Engineer: The target is a bacterial carrier domain-containing protein, with this sequence: MTQEEINQRLSQLFKTVFKQPDLEIAPEMTASDVEGWDSITHLDLITAVEGEFNIEINGFDVMGLQNVGDLEKLVARKLEE

The starting minibinder is: SEEREEILFYAKIHYGQTFQILKTIRYLKRLARENGGNGEGVPFFFSEEYLDELEKEYLEIFDFYFNLIQELRQ

Structure prediction before any mutation:
């Protein structure tokens, strides 16, 4: 799966989870940049990512996530395992 | 500061541990529901009701660390 495909699917997940169809993601974005991104929606997002890409995200993975770019890299890494 | 970075380091560790615990609890709840709730593969004191309560407690802990990390990164 290409980086562009990962970005497109992830973008759609963000719009769905946060209920913001006009939301544009960028690598530097954090939870503070997105209205409605709290602990619960964070769990929802990670669960959605696991299902969309058929990957497993564990506690060590999550502790290292700071922004959307980190999440994109994590997805790419998990798909190549 | 060194203190802030140390707190952030430990907060991330606990955050990751709590996330993993939540995944385990949710998995056990799925097993209990799929097996008709008989509990033979899960100790009976781990009823779905107990697991719901446990999940609720760990969600509060997860929320605490999620927000703490956000504060410390700012």
């Amino acid at each position: 799966m290409t980086q562009e495909e990962i970005n497109q699917r992830l973008s759609q997940l963000f719009k769905t989870v946060f209920k913001q169809p006009d939301l544009e993601i960028a690598p530097e974005m954090t939870a503070s940049d997105v209205e409605g991104w709290d602990s619960i929606t964070h769990l929802d997002l990670i669960t959605a990512v696991e299902g969309e890409f058929n990957i497993e995200i564990n506690g060590f993975d999550v502790m290292g996530l700071q922004n959307v770019g980190d999440l994109e890299k994590l997805v790419a890494r998990k798909l190549e395992e | 500061s060194e203190e802030r970075e140390e707190i952030l380091f430990y907060a991330k560790i606990h955050y990751g541990q709590t996330f993993q615990i939540l995944k385990t609890i949710r998995y056990l709840k799925r097993l209990a529901r799929e097996n008709g709730g008989n509990g033979e593969g899960v100790p009976f004191f781990f009823s779905e009701e107990y697991l719901d309560e446990l999940e609720k407690e760990y969600l509060e802990i997860f929320d605490f660390y999620f927000n703490l990390i956000q504060e410390l990164r700012q």

Analyst: All structures and effects on binding here are computational predictions, not measurements.

Engineer: If we change the binder's Gln20 to Ser and Phe66 to Asn, does it hold the target any differently?

Analyst: Yes, its predicted hold is far weaker. Phe66, on the binder's second helix, lies against the target's Asp38, Ser39 and His42, whereas Asn only grazes Ser39. On the first helix, Ser20 keeps Gln's hydrogen bond to the target's Gly59 backbone but loses contact with Asn58. Both mutations remove contact, so neither can take the blame alone.

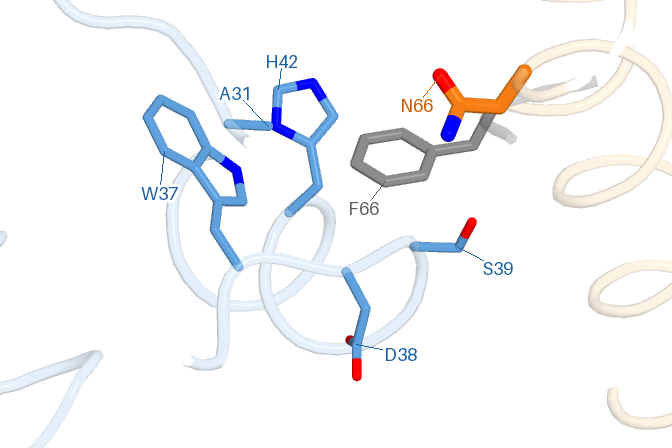
Phe66 to Asn near the target's Asp38, Ser39 and His42, with the old side chain gray, the new one orange and target residues blue. These views use one predicted model apiece and draw its polar contacts as dashes; the text goes by what most predictions agree on, which may be fewer bonds.

Engineer: What does Lys23 to Trp do to the binder's affinity?

Analyst: It sharply lowers predicted affinity. Lys23, on the first helix, forms salt bridges with the target's Glu50 and Glu56 and a hydrogen bond to the Ile57 backbone. Trp manages only a hydrogen bond to Glu50. An uncharged ring is probably a poor substitute for a flexible, positive side chain at this acidic patch.

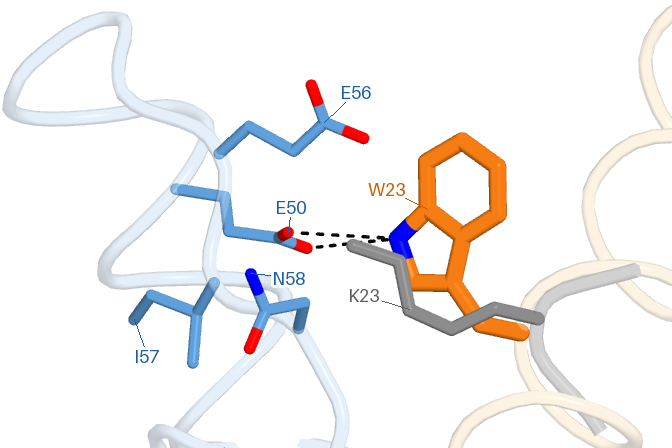
Lys23 to Trp beside the target's Glu50, Glu56 and Ile57.

Engineer: Is a binder with Phe19 to Leu and Arg73 to Trp worth having?

Analyst: Probably not, as binding is predicted to fall. Phe19, on the first helix, nestles among the target's Leu43, Ile46, Asn58 and Val62, but Leu reaches only Val62. Near the end of the second helix, Trp73 touches the target's Leu65 and Gln66 but lacks Arg's hydrogen bond to the Leu65 backbone. Either loss could matter.

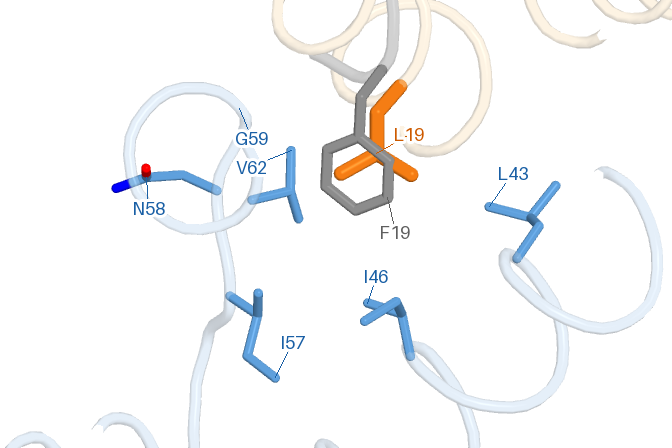
Phe19 to Leu among the target's Leu43, Ile46, Asn58 and Val62.

Engineer: Do Lys23 to Tyr and Phe66 to His make the binder stickier?

Analyst: No, it is predicted to be much less sticky. This mutant cannot be placed reliably on the target, so its contacts are unknown. It gives up both the binder's charge facing the target's glutamates and its nonpolar ring beside the target's His42, and the effects can't be separated.

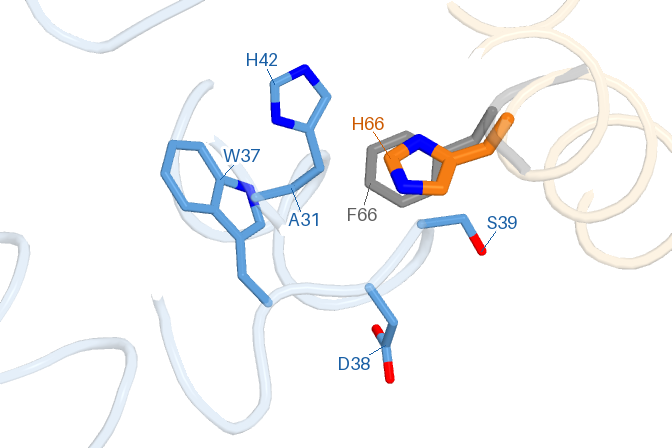
Phe66 to His near the target's Asp38, Ser39 and His42.

Engineer: Does swapping the binder's Phe19 to Trp change its grip?

Analyst: Yes, the modelled grip weakens. Trp keeps Phe's contacts with the target's Leu43, Ile46, Asn58 and Val62 and adds a hydrogen bond to the Ile57 backbone, so the contacts don't explain the drop. Perhaps the larger ring fits less comfortably.

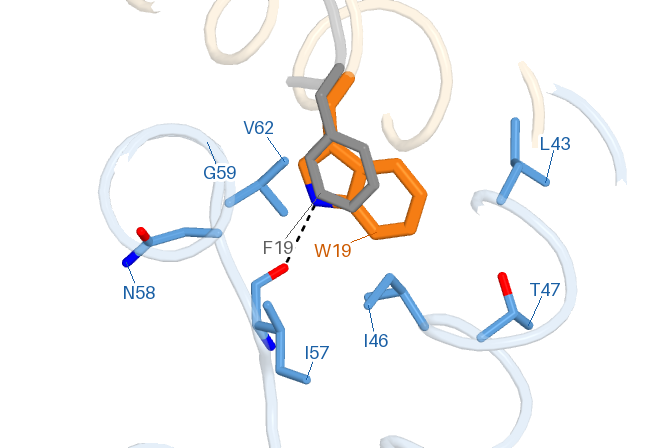
Phe19 to Trp among the target's Leu43, Ile46, Ile57 and Val62.

Engineer: How do Ile7 to Leu and Ala32 to Leu in the binder affect affinity?

Analyst: Predicted affinity holds about steady. Both positions are on the first helix, and neither touches the target consistently before or after, which probably explains the indifference. The starting sequence remains the best design so far.

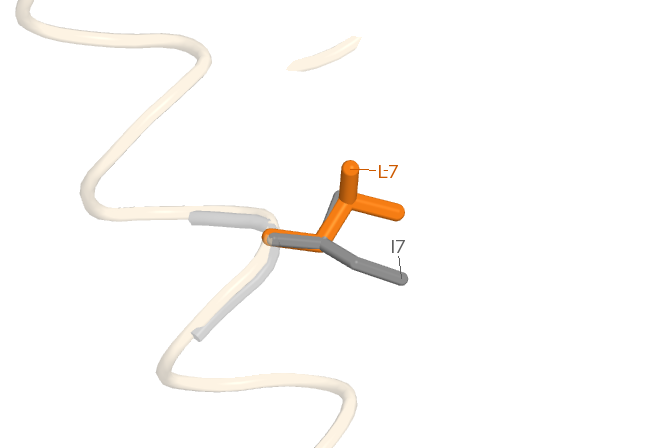
Ile7 to Leu, with no target residue close enough to be drawn.

Engineer: Is the binder's Tyr15 to Trp worth making?

Analyst: Probably not, since weaker binding is expected. Tyr15, on the first helix, hydrogen bonds to the target's His42 and rests against Val62 and Met63. Trp touches the same residues without the hydrogen bond. That loss might matter, or the double ring may simply be too bulky here.

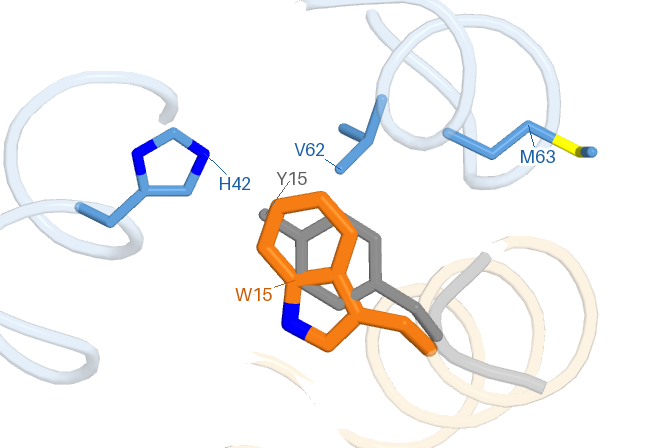
Tyr15 to Trp beside the target's His42, Val62 and Met63.

Engineer: Does Lys23 to Leu make the binder stickier?

Analyst: No, far less sticky in the prediction. Leu merely brushes the target's Leu43, Thr47, Glu50 and Ile57, and Lys's salt bridges and backbone hydrogen bond are gone. As with Trp, the missing charge is the likely cause. The binder's Arg26 gains a salt bridge to the target's Asp44, but that doesn't compensate.

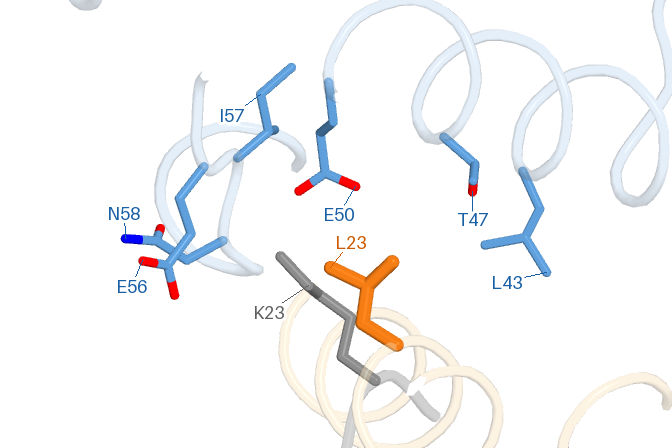
Lys23 to Leu near the target's Thr47, Glu50, Glu56 and Ile57.

Engineer: If we change the binder's Phe66 to Leu, does it hold on differently?

Analyst: Yes, it is predicted to lose much of its hold. Leu leaves the target's Asp38 and His42 and scarcely meets Ser39. Other contacts slip too, including the binder's Lys12 against the target's Met63 and the binder's Arg73 hydrogen bond. Being hydrophobic is apparently not enough at this position.

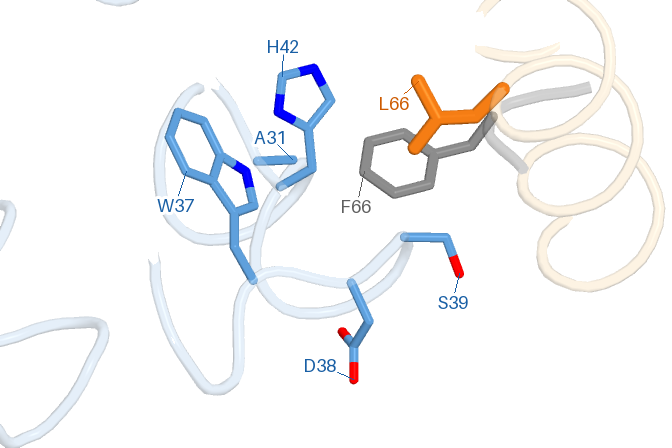
Phe66 to Leu near the target's Asp38, Ser39 and His42.

Engineer: What does the binder's Phe66 to Ile do to affinity?

Analyst: Computed affinity drops steeply. Of Phe's partners on the target, Ile keeps only Ser39, and the binder's nearby Asp63 loses its hydrogen bond to that serine. A short, branched side chain probably can't cover the surface that a flat ring does.

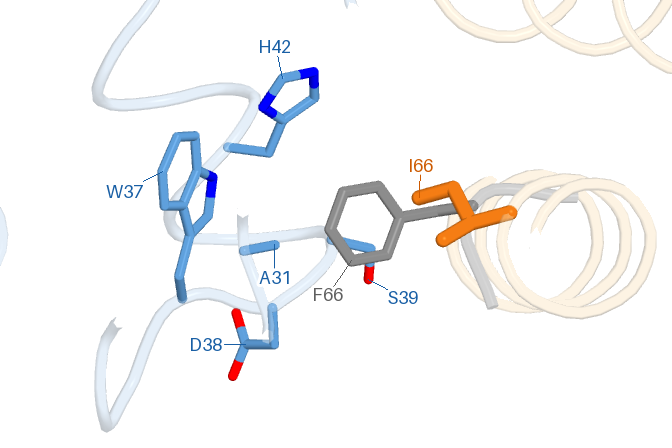
Phe66 to Ile near the target's Asp38, Ser39 and His42.

Engineer: Is Tyr15 to Pro in the binder worthwhile?

Analyst: Probably not, with a large fall in binding predicted. Pro retains contact with the target's Met63 but loses His42 and Val62. It also lacks the backbone NH that a helix uses for hydrogen bonding, so it may distort the binder's first helix.

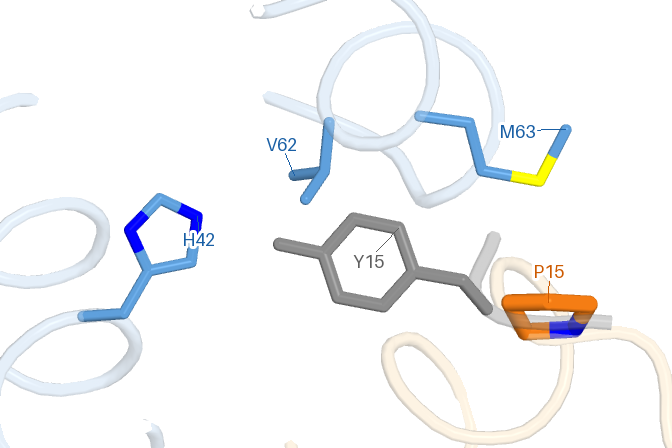
Tyr15 to Pro beside the target's His42, Val62 and Met63.

Engineer: Does Phe66 to Gln leave the binder any stickier?

Analyst: No, it is modelled as much less sticky. Gln hydrogen bonds to the target's Ser39 but gives up Asp38 and His42, and the binder's Arg73 again loses its backbone hydrogen bond. Polar and aliphatic replacements both fare badly, suggesting that the shape of Phe's ring matters.

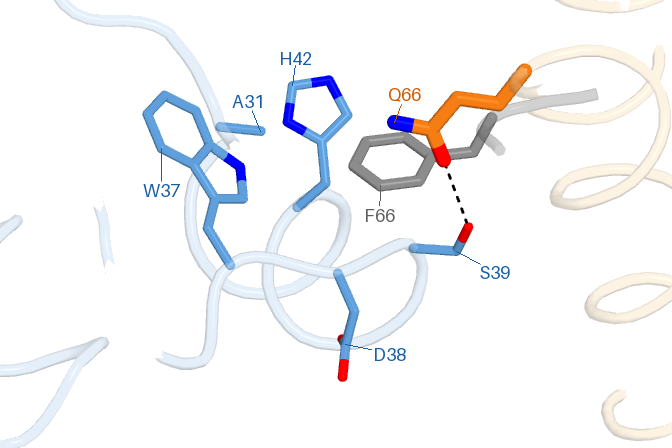
Phe66 to Gln near the target's Asp38, Ser39 and His42.

Engineer: With Gln20 to Thr and Leu22 to Ala, does the binder grip differently?

Analyst: Yes, its expected grip is far weaker. The binder's Gln20 originally meets the target's Asn58 and Gly59, while its Leu22, also on the first helix, only skims the target's Leu43. The mutant has no dependable modelled position, so contacts can't show which mutation is responsible.

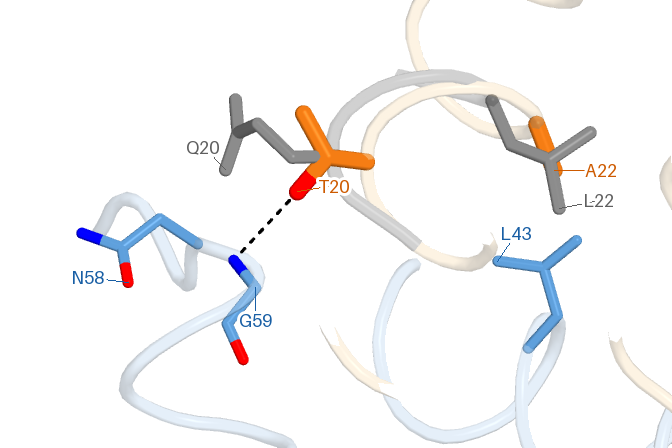
Gln20 to Thr and Leu22 to Ala near the target's Leu43, Asn58 and Gly59.

Engineer: What does the binder's Phe19 to Leu do to affinity on its own?

Analyst: It lowers predicted affinity, so it is harmful even without Arg73 to Trp. Again Leu keeps the target's Val62 but loses Leu43, Ile46 and Asn58. With Leu apparently too small and Trp perhaps too large, Phe seems well matched to this mostly hydrophobic site.

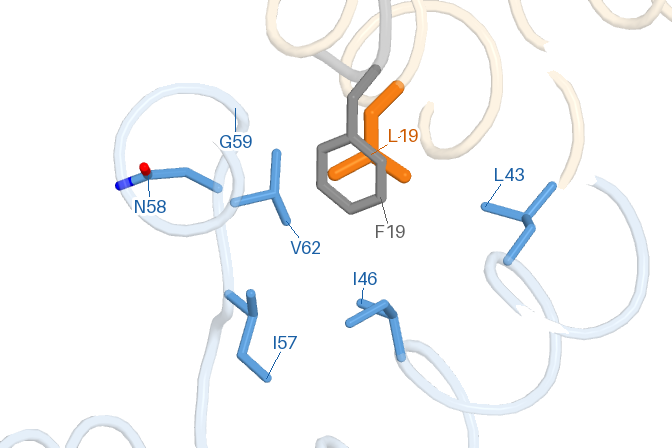
Phe19 to Leu among the target's Leu43, Ile46, Asn58 and Val62.

Engineer: Are Gly16 to Leu and Asp63 to Glu worth putting in the binder?

Analyst: Probably not, as binding is predicted to fall sharply. No trustworthy arrangement of the complex emerges. The binder's Gly16, on the first helix, sits just within reach of the target's Gly59 and Met63, so Leu might crowd them. The longer Glu might instead disturb the hydrogen bond from the binder's Asp63 to the target's Ser39. Neither explanation is isolated.

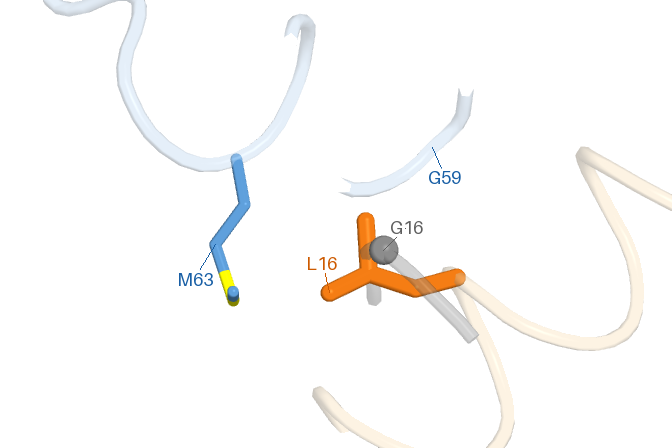
Gly16 to Leu beside the target's Gly59 and Met63.

Engineer: Does Leu59 to Tyr make the binder stickier?

Analyst: No, less sticky by prediction. Leu59, on the second helix, makes only glancing contact with the target's Ile40 and Leu43. Tyr settles against Leu43, and the binder's Arg26 gains a hydrogen bond to the target's Thr47, so the contacts don't account for the decline. The starting sequence is still the best design so far.

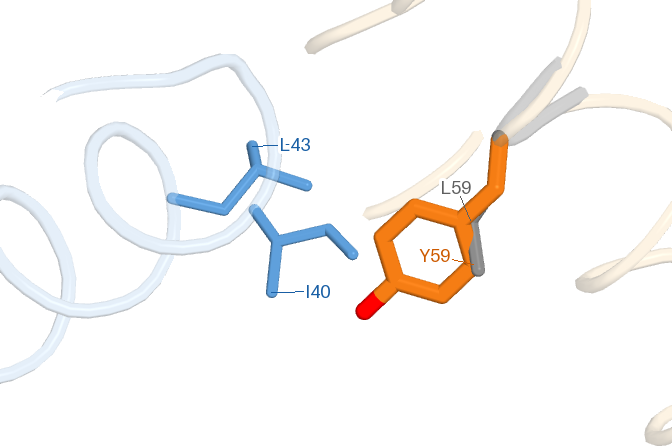
Leu59 to Tyr beside the target's Ile40 and Leu43.

Engineer: If we swap the binder's Phe62 to Trp, does its hold change?

Analyst: Yes, it is predicted to hold on better. Phe62, on the second helix, rests against the target's Ser39 and Leu43. Trp keeps both, reaches His42 and adds a hydrogen bond to the Ser39 backbone. There seems to be room here for a larger ring, and Trp's ring NH offers a donor that Phe lacks. This mutant becomes the best design so far.

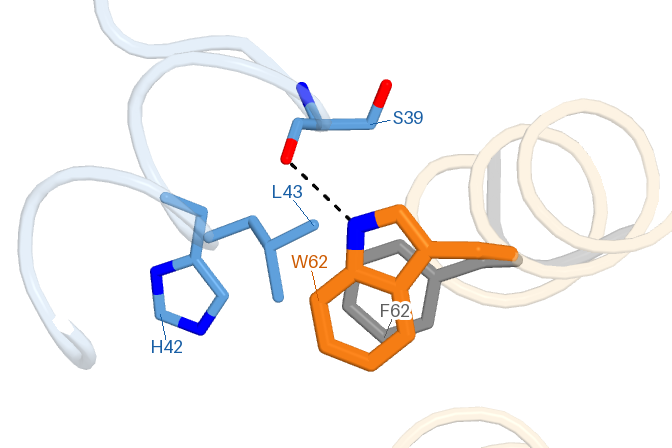
Phe62 to Trp beside the target's Ser39, His42 and Leu43.

Engineer: With Trp62 kept in the binder, what do Lys12 to Gln and Tyr15 to Phe do to affinity?

Analyst: They raise predicted affinity, and both are carried forward. On the first helix, Gln12 touches the target's Met63 as Lys did. Phe15 trades Tyr's hydrogen bond to the target's His42 for close contact with His42 and Val62, and the binder's Trp62 now reaches Val62 too. Dropping the hydroxyl may let the rings settle more snugly, but neither mutation can be credited alone.

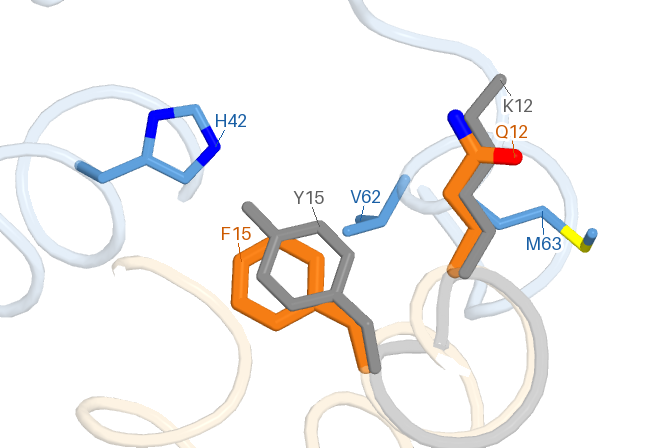
Tyr15 to Phe and Lys12 to Gln beside the target's His42, Val62 and Met63.

Engineer: Which design is best overall?

Analyst: The one combining Lys12 to Gln, Tyr15 to Phe and Phe62 to Trp. It has a confidently modelled interface and is predicted to bind far better than the start. Its sequence is: SEEREEILFYAQIHFGQTFQILKTIRYLKRLARENGGNGEGVPFFFSEEYLDELEKEYLEIWDFYFNLIQELRQ

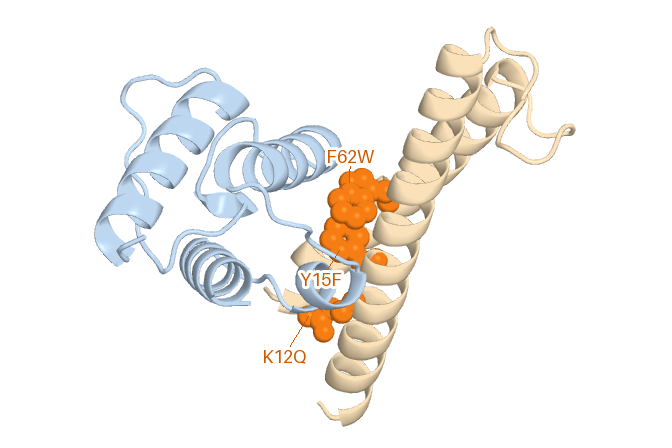
The whole final complex, with the target pale blue, the binder pale orange and side chains that differ from the start as orange spheres.

Engineer: So what does this target want from a binder?

Analyst: The predictions favor well-sized aromatic rings over the target's His42, Leu43, Ile46 and Val62. On the binder, that means Phe19, Trp62, Phe66 and a six-membered ring at position 15, with Phe15 alongside Gln12 doing best. They also favor the binder's positive Lys23 facing the target's Glu50 and Glu56. The best design retains hydrogen bonds from its Gln20, Asp63 and Arg73, though those positions were only changed in pairs with others.

The predictions argue against uncharged replacements for the binder's Lys23, nonaromatic side chains at 66, Leu or Trp at 19, Trp or Pro at 15, and Tyr at 59. Extra bulk or a new hydrogen bond is no guarantee: Trp brings both at 19 and at 62, yet is favored only at 62.